The target is a tetratricopeptide repeat protein from an unclassified Okeania.

Target sequence: MRRFALYQESLQACDKVLEINPNAYWAWNVRGNVLNSLMRIEEALESYNKSLEIKPDYYYAWNGRCWAFNDLQKYQEALNSCDKAIEIAPNSVWPWNNRGVSLQGLKRYDEALDSFDKAIEIDPNNQKAINNRKELLDNFKQKL

Starting minibinder: MDDEFFDDLSAADLERRLEAAAREYKRTRSPEDLVRIANLAIALGQKVAGDPADYMREGLRKVE

Modelled complex:
């Protein structure tokens, strides 16, 4: 099965689940994640917002908004969404890693490093956080 | 399927859950099971810095 077809089938499956149960906030969040992976970011934001309409403290969807805004390079909006996810679930790896990306985009490099360090502290085996921290430090070396 | 919080699961645990969900999907063909596969693949990709579609394809293949 081809990659694009798998994402399209997953999107159709989300829509079928939501047709039966429109209040399935977790399915709205997965729909957002699939759309974001397809680079349909505005539609992803609509899905995350629907998830949060149903369950405002669903930190996965706040993290999804952060991820989507980072992809749009709207780093302040991303930071705001990540901080909300962290307020709800301070020991979750994903918002700390995405917060680091947001802060790096805002050129707040010391705070970005602190956020990646926090993500790695929570899960030392999270390869995405490790890679992001390394990329941040490599960019500092190039600027020297 | 209401709360799928995967923050404390290892990559191996996520892979095992993905394989189980793929097995159920092959049995049921339920849209809910495919959504579960996608959700687990996205979590795994975020943990190991990989593409969720690769993990969905591999999980579905392994249970054939």
């Amino acid at each position: 099965m081809r990659r694009f077809a798998l994402y399209q089938e997953s999107l159709q499956a989300c829509d079928k689940v939501l047709e039966i149960n429109p209040n399935a906030y977790w399915a709205w969040n997965v729909r957002g994640n699939v759309l974001n992976s397809l680079m349909r970011i505005e539609e992803a934001l609509e899905s995350y917002n629907k998830s949060l309409e149903i369950k405002p403290d669903y930190y996965y969807a706040w993290n999804g908004r952060c991820w989507a805004f980072n992809d749009l390079q709207k780093y302040q909006e991303a930071l705001n969404s990540c901080d909300k996810a962290i307020e709800i679930a301070p020991n979750s790896v994903w918002p700390w890693n995405n917060r680091g990306v947001s802060l790096q985009g805002l050129k707040r490099y010391d705070e970005a490093l602190d956020s990646f360090d926090k993500a790695i502290e929570i899960d030392p085996n999270n390869q995405k956080a490790i890679n992001n921290r390394k990329e941040l430090l490599d960019n500092f070396k190039q600027k020297l | 399927m209401d709360d799928e919080f995967f923050d404390d699961l290892s990559a191996a645990d996520l892979e095992r859950r993905l394989e189980a969900a793929a097995r159920e999907y092959k049995r049921t063909r339920s849209p809910e099971d495919l959504v579960r596969i996608a959700n687990l693949a996205i979590a795994l990709g975020q943990k190991v810095a990989g593409d969720p579609a690769d993990y969905m394809r591999e999980g579905l293949r392994k249970v054939e």

All structures and binding outcomes here are computed rather than measured.

The first mutant changes binder Asp3, which hydrogen-bonds to target Tyr25, and binder Val48, which grazes target Gln127. If I drop Asp3Glu/Val48Pro from the panel, do I miss a better binder?

Result: No, predicted binding falls sharply, and the starting design remains the template. No reliable pose emerges, possibly because proline, which lacks a backbone NH, disrupts the end of the binder's second helix.

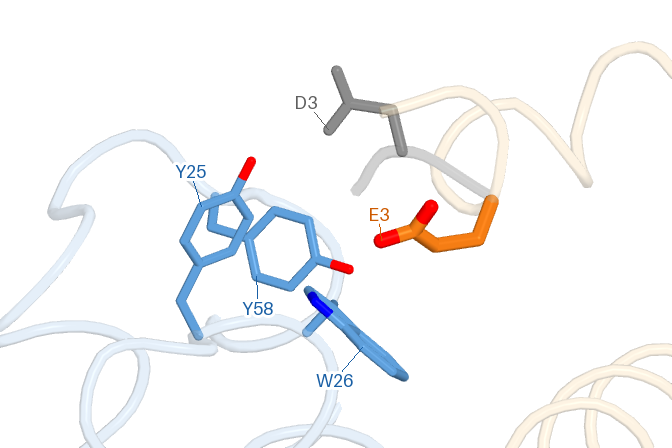
Asp3Glu, with the old side chain in gray, the new one in orange, and target Tyr25, Trp26 and Tyr58 in blue. Each close-up shows one of several predicted models, with close polar atoms joined by dashes; a bond that most other predictions lack is treated as absent in the text.

In the binder's opening loop, Asp2 has no steady partner, while the Phe6 backbone hydrogen-bonds to target Tyr60. Would ordering Asp2Pro/Phe6Leu give me a better binder?

Result: Yes, it is predicted to bind better and becomes the template. Pro2 rests against target Tyr25, and Leu6 keeps the backbone bond while reaching target Trp94. Either may help by covering an aromatic ring with nonpolar surface.

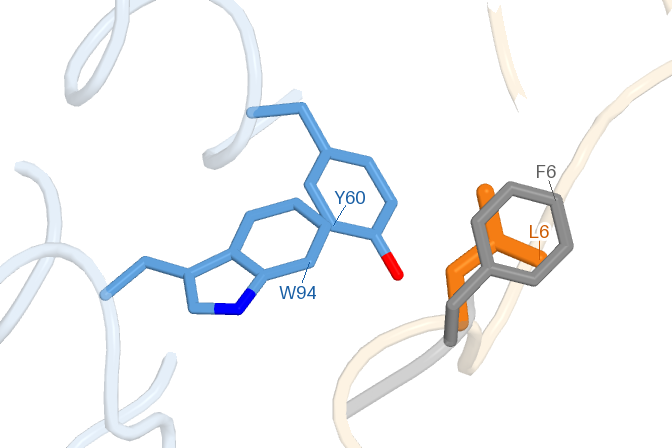
Phe6Leu beside target Tyr60 and Trp94.

Binder Met1 brushes target Trp26, and binder Asp7 hydrogen-bonds to target Tyr59, Tyr60 and Ser92. Does Met1Phe/Asp7Leu outperform the template?

Result: No, it is predicted to underperform. Phe1 meets target Trp26, and Leu7 lies against target Tyr60 and Trp94. Nearby binder residues gain hydrogen bonds, but these probably cannot replace the aspartate's polar network.

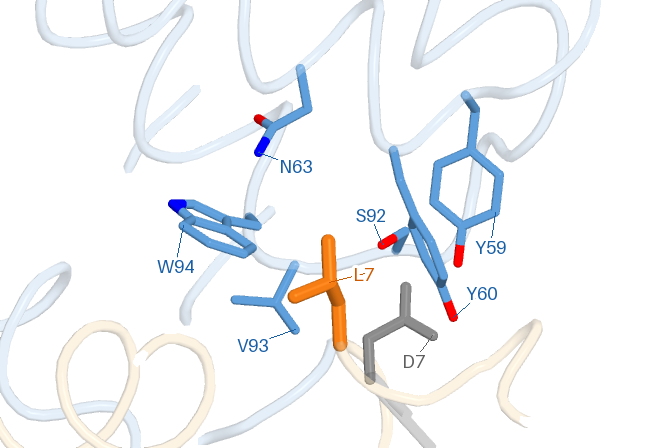
Asp7Leu among target Tyr59, Tyr60, Ser92 and Trp94.

Leu34, on the binder's second helix, contacts target Glu9, Ser10 and Ala13, while Ala49 in the following loop touches target Lys128. Would skipping Leu34Ile/Ala49Leu cost me a better binder?

Result: No, modelled binding declines. Leu49 adds target Gln127 and Asn131, but Ile34 loses target Glu9. Isoleucine branches close to the backbone and may suit this helix less well.

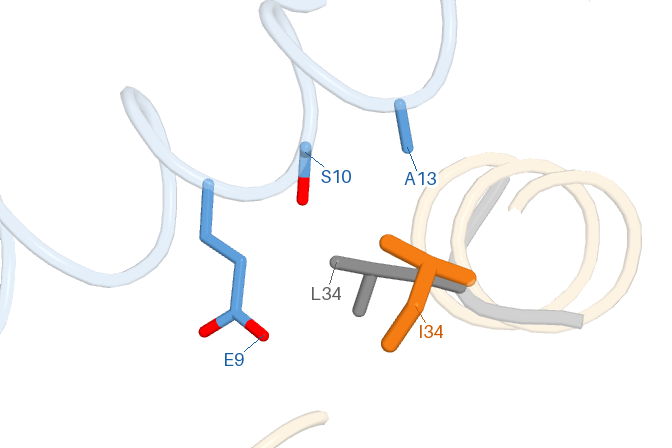
Leu34Ile beside target Glu9, Ser10 and Ala13.

Binder Pro2 leans on target Tyr25, whereas Arg23, on the binder's first helix, has no stable target contact. Would ordering Pro2Asp/Arg23Glu improve on what I have?

Result: No, a worse binder is expected. Asp2 only skims target Tyr58, and two other binder residues lose hydrogen bonds. That suggests proline is useful, although the charge reversal at position 23 could also matter.

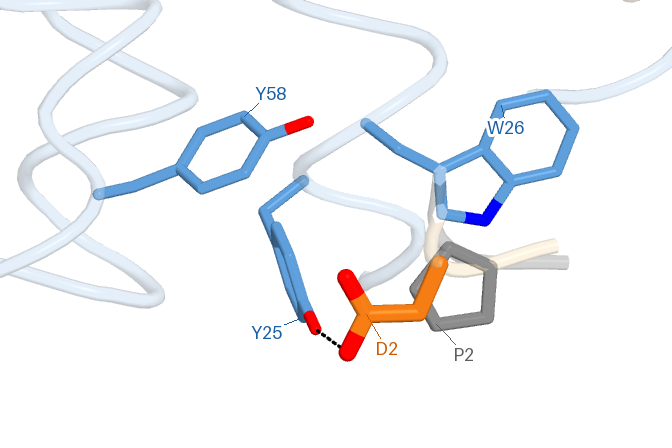
Pro2Asp with target Tyr25, Trp26 and Tyr58.

Binder Met1 lightly touches target Trp26, and binder Leu34 sits against target Glu9, Ser10 and Ala13. Does Met1Tyr/Leu34Asp bind better than the template?

Result: No, its predicted binding is far worse, with no dependable pose. A plausible cause is that Asp34 replaces nonpolar packing with a negative charge next to target Glu9.

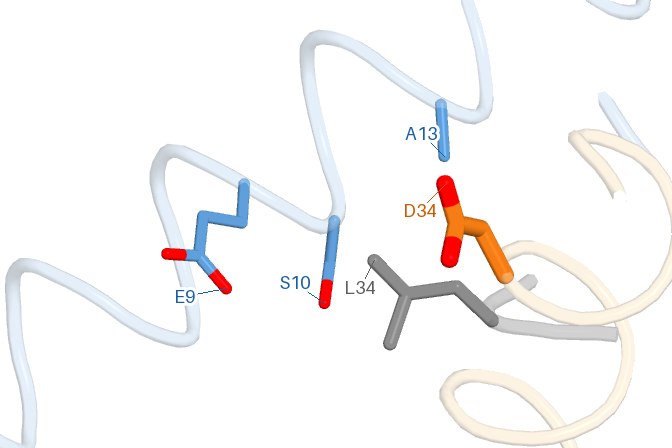
Leu34Asp, laid onto the template's pose, with target Glu9, Ser10 and Ala13.

Binder Pro2 contacts target Tyr25, and Ala53, on the binder's third helix, nestles against target Arg3 and Tyr7. If I leave out Pro2Trp/Ala53Met, am I missing a better binder?

Result: No, computed binding weakens. Trp2 meets target Trp26 and Met53 adds target Leu6, but binder Glu32, Leu34 and Pro52 lose contacts. The extra bulk may nudge the helices out of place.

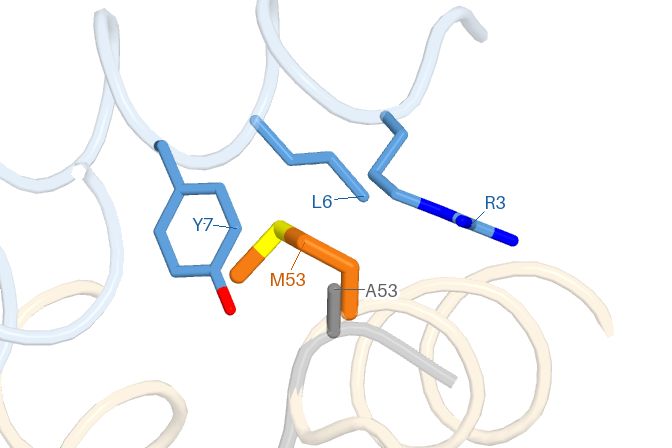
Ala53Met beside target Arg3, Leu6 and Tyr7.

The backbone of binder Phe5 hydrogen-bonds to target Tyr60, and binder Glu32 rests on target Val17. Would ordering Phe5Tyr/Glu32Lys get me a better binder?

Result: No, the prediction is about the same, so the template stays. Tyr5 keeps the backbone bond, which presumably depends little on the side chain, and Lys32 only grazes target Val17.

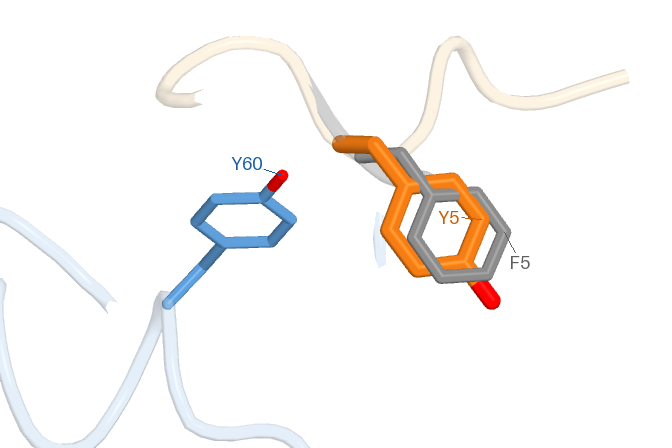
Phe5Tyr beside target Tyr60.

Binder Val48 brushes target Gln127, and Pro52, at the start of the binder's third helix, lies against target Tyr7. Does Val48His/Pro52Asp outperform the template?

Result: No, it is predicted to fall far behind. His48 stays marginal, while Asp52 hydrogen-bonds to target Tyr7 and Ser37, and binder Asp51 loses its own bond to that tyrosine. Proline's rigidity and packing may be worth more than the new bonds.

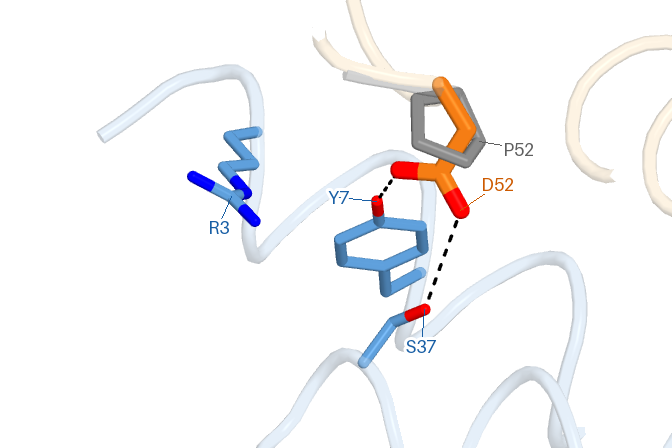
Pro52Asp with target Arg3, Tyr7 and Ser37.

Midway along the binder's second helix, Asn39 touches target Val30 and Ile42 touches target Asn33. Would dropping Asn39Trp/Ile42Tyr mean missing a better binder?

Result: Yes, predicted binding improves, and this becomes the template. Trp39 spans target Val30 and Tyr60. Tyr42 contacts target Tyr7, Asn33, Val34 and Trp67, and hydrogen-bonds to target Ser37 and the Asn33 backbone. The rings seem to fill spare room, with the tyrosine hydroxyl satisfying polar groups nearby.

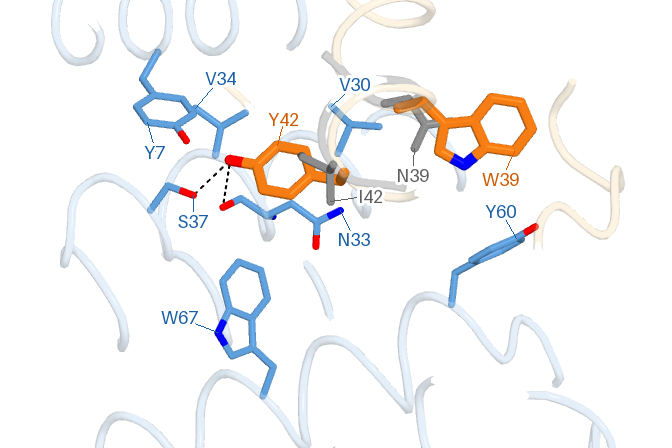
Asn39Trp and Ile42Tyr among target Tyr7, Val30, Asn33, Val34, Ser37, Tyr60 and Trp67.

Binder Gln46 rests on target Trp94 and makes a backbone hydrogen bond to target Asn126. Binder Asp51 forms a salt bridge with target Arg3 and a hydrogen bond with target Tyr7. Would ordering Gln46Ala/Asp51Glu give me stronger binding?

Result: No, much weaker binding is expected. Neither new residue holds a steady contact, the pose shifts, and binder Tyr42 loses its hydrogen bonds. Alanine may be too short, and glutamate too long despite keeping the charge.

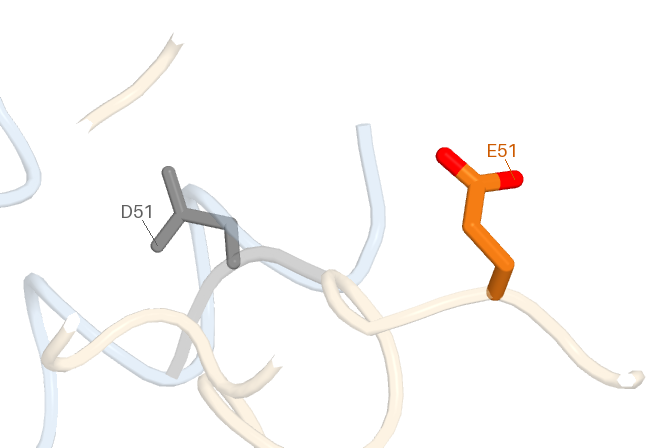
Asp51Glu, with the old binder laid onto the new pose and no target residue close enough to draw.

Binder Pro2 now touches target Trp26 and makes a backbone hydrogen bond to target Tyr58, while binder Tyr42 bonds to target Asn33 and Ser37. Does Pro2Ile/Tyr42Ile beat the template?

Result: No, modelled binding is far poorer. Ile2 retains only target Trp26, and Ile42 only target Asn33. Losing the tyrosine's reach and hydroxyl probably hurts, though position 2 may share the blame.

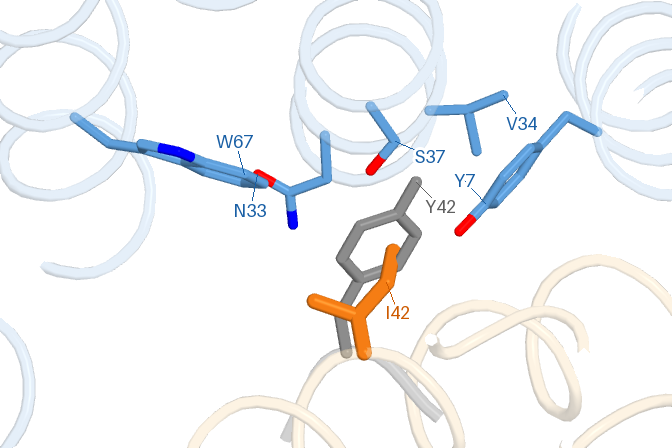
Tyr42Ile among target Tyr7, Asn33, Val34, Ser37 and Trp67.

Binder Lys47 forms a salt bridge with target Asp123 and a backbone-to-backbone hydrogen bond with target Gln127. Binder Leu60 just reaches target Leu6. If I cut Lys47Arg/Leu60Val from the panel, do I lose a better binder?

Result: No, predicted binding declines. Arg47 preserves both interactions and Val60 gives up only a faint touch, so the contacts do not explain the drop.

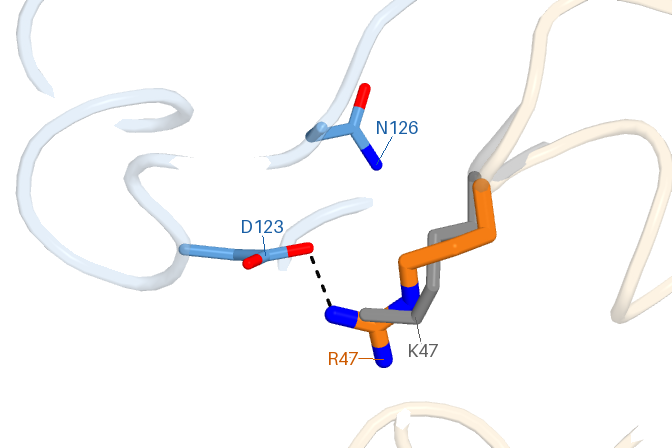
Lys47Arg beside target Asp123 and Asn126.

Pro31, early in the binder's second helix, sits against target Ala13 and Lys16, and binder Gly45 skims target Lys128. Would ordering Pro31Arg/Gly45Ala bring an improvement?

Result: No, a far worse binder is predicted, without a trustworthy pose. Arginine may be crowded or repelled near target Lys16, and position 45 may lack room for even a methyl group.

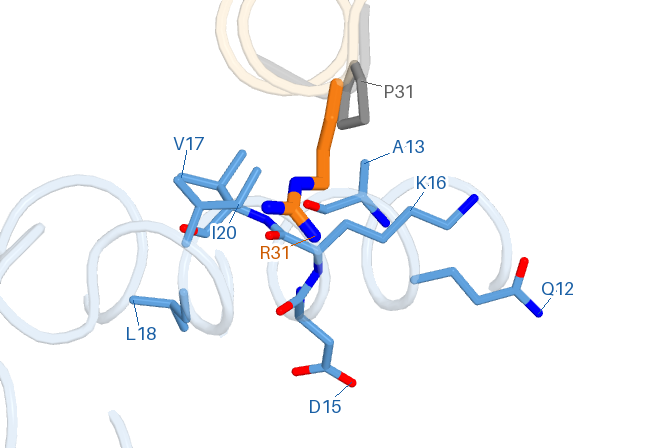
Pro31Arg, laid onto the template's pose, with target residues including Ala13, Lys16 and Val17.

Binder Lys47 and Asp51 pair with opposite charges on target Asp123 and Arg3, respectively. Does Lys47Asn/Asp51Gln outperform the template?

Result: No, it is computed to underperform by a wide margin. Asn47 keeps the backbone bond and adds hydrogen bonds to target Trp94 and Asn126, but Gln51 finds no steady partner. Neutral amides apparently cannot make up for the lost salt bridges.

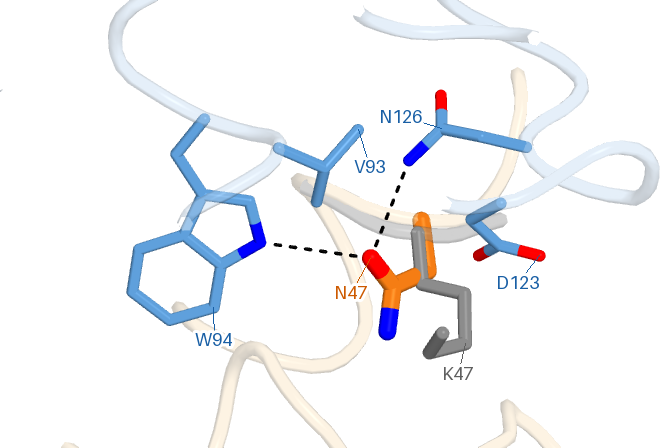
Lys47Asn with target Val93, Trp94, Asp123 and Asn126.

Binder Val35 fits against target Ala13, Cys14 and Val30, and binder Trp39 bridges target Val30 and Tyr60. Would passing over Val35Leu/Trp39Met mean missing a better binder?

Result: No, predicted binding drops steeply. Leu35 trades target Val30 for Val17 and Ala27, while Met39 misses target Tyr60. Binder Tyr42 also loses its hydrogen bonds, suggesting that these positions seat the helix together.

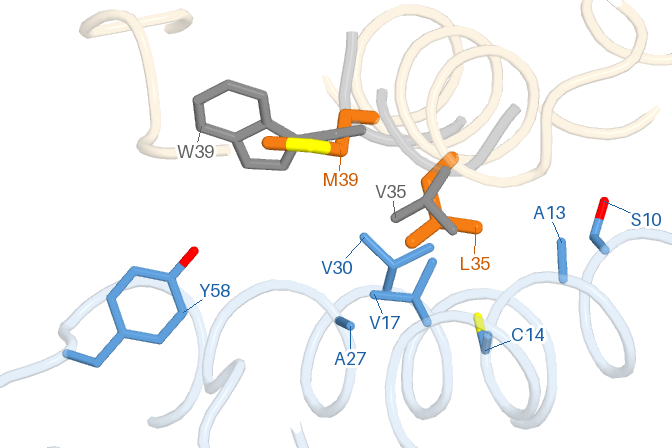
Val35Leu and Trp39Met with target residues including Ala13, Cys14, Val17, Ala27 and Val30.

The best design overall carries Asp2Pro/Phe6Leu/Asn39Trp/Ile42Tyr. It has a confidently modelled interface and is predicted to bind far better than the start.

Final sequence: MPDEFLDDLSAADLERRLEAAAREYKRTRSPEDLVRIAWLAYALGQKVAGDPADYMREGLRKVE

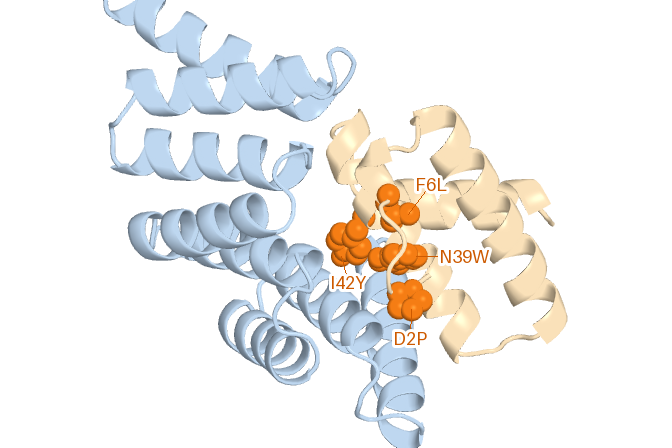
The final complex, with the target in pale blue, the binder in pale orange and the changed side chains as orange spheres.

So what does this target want? Every mutant changes two residues, so individual preferences remain inferences. On the binder's second helix, the predictions favor nonpolar Pro31, Leu34 and Val35 around target Ala13, followed by large aromatics: Trp39 across target Val30 and Tyr60, and Tyr42 bonding to target Asn33 and Ser37. Further along, they favor Gln46 against target Trp94, a positive Lys47 facing target Asp123, and a short, negative Asp51 facing target Arg3. In the binder's opening loop, they favor Pro2 and Leu6 against the target's aromatic rings, with a polar Asp7 bonding to target Tyr59 and Ser92.

The predictions argue against putting charges at binder positions 31 and 34, neutralizing the salt bridges, shrinking the central aromatics, replacing Pro2 or Pro52, and introducing proline at 48. Extra contacts alone are a poor guide, since several mutants gain them and are still predicted to bind worse.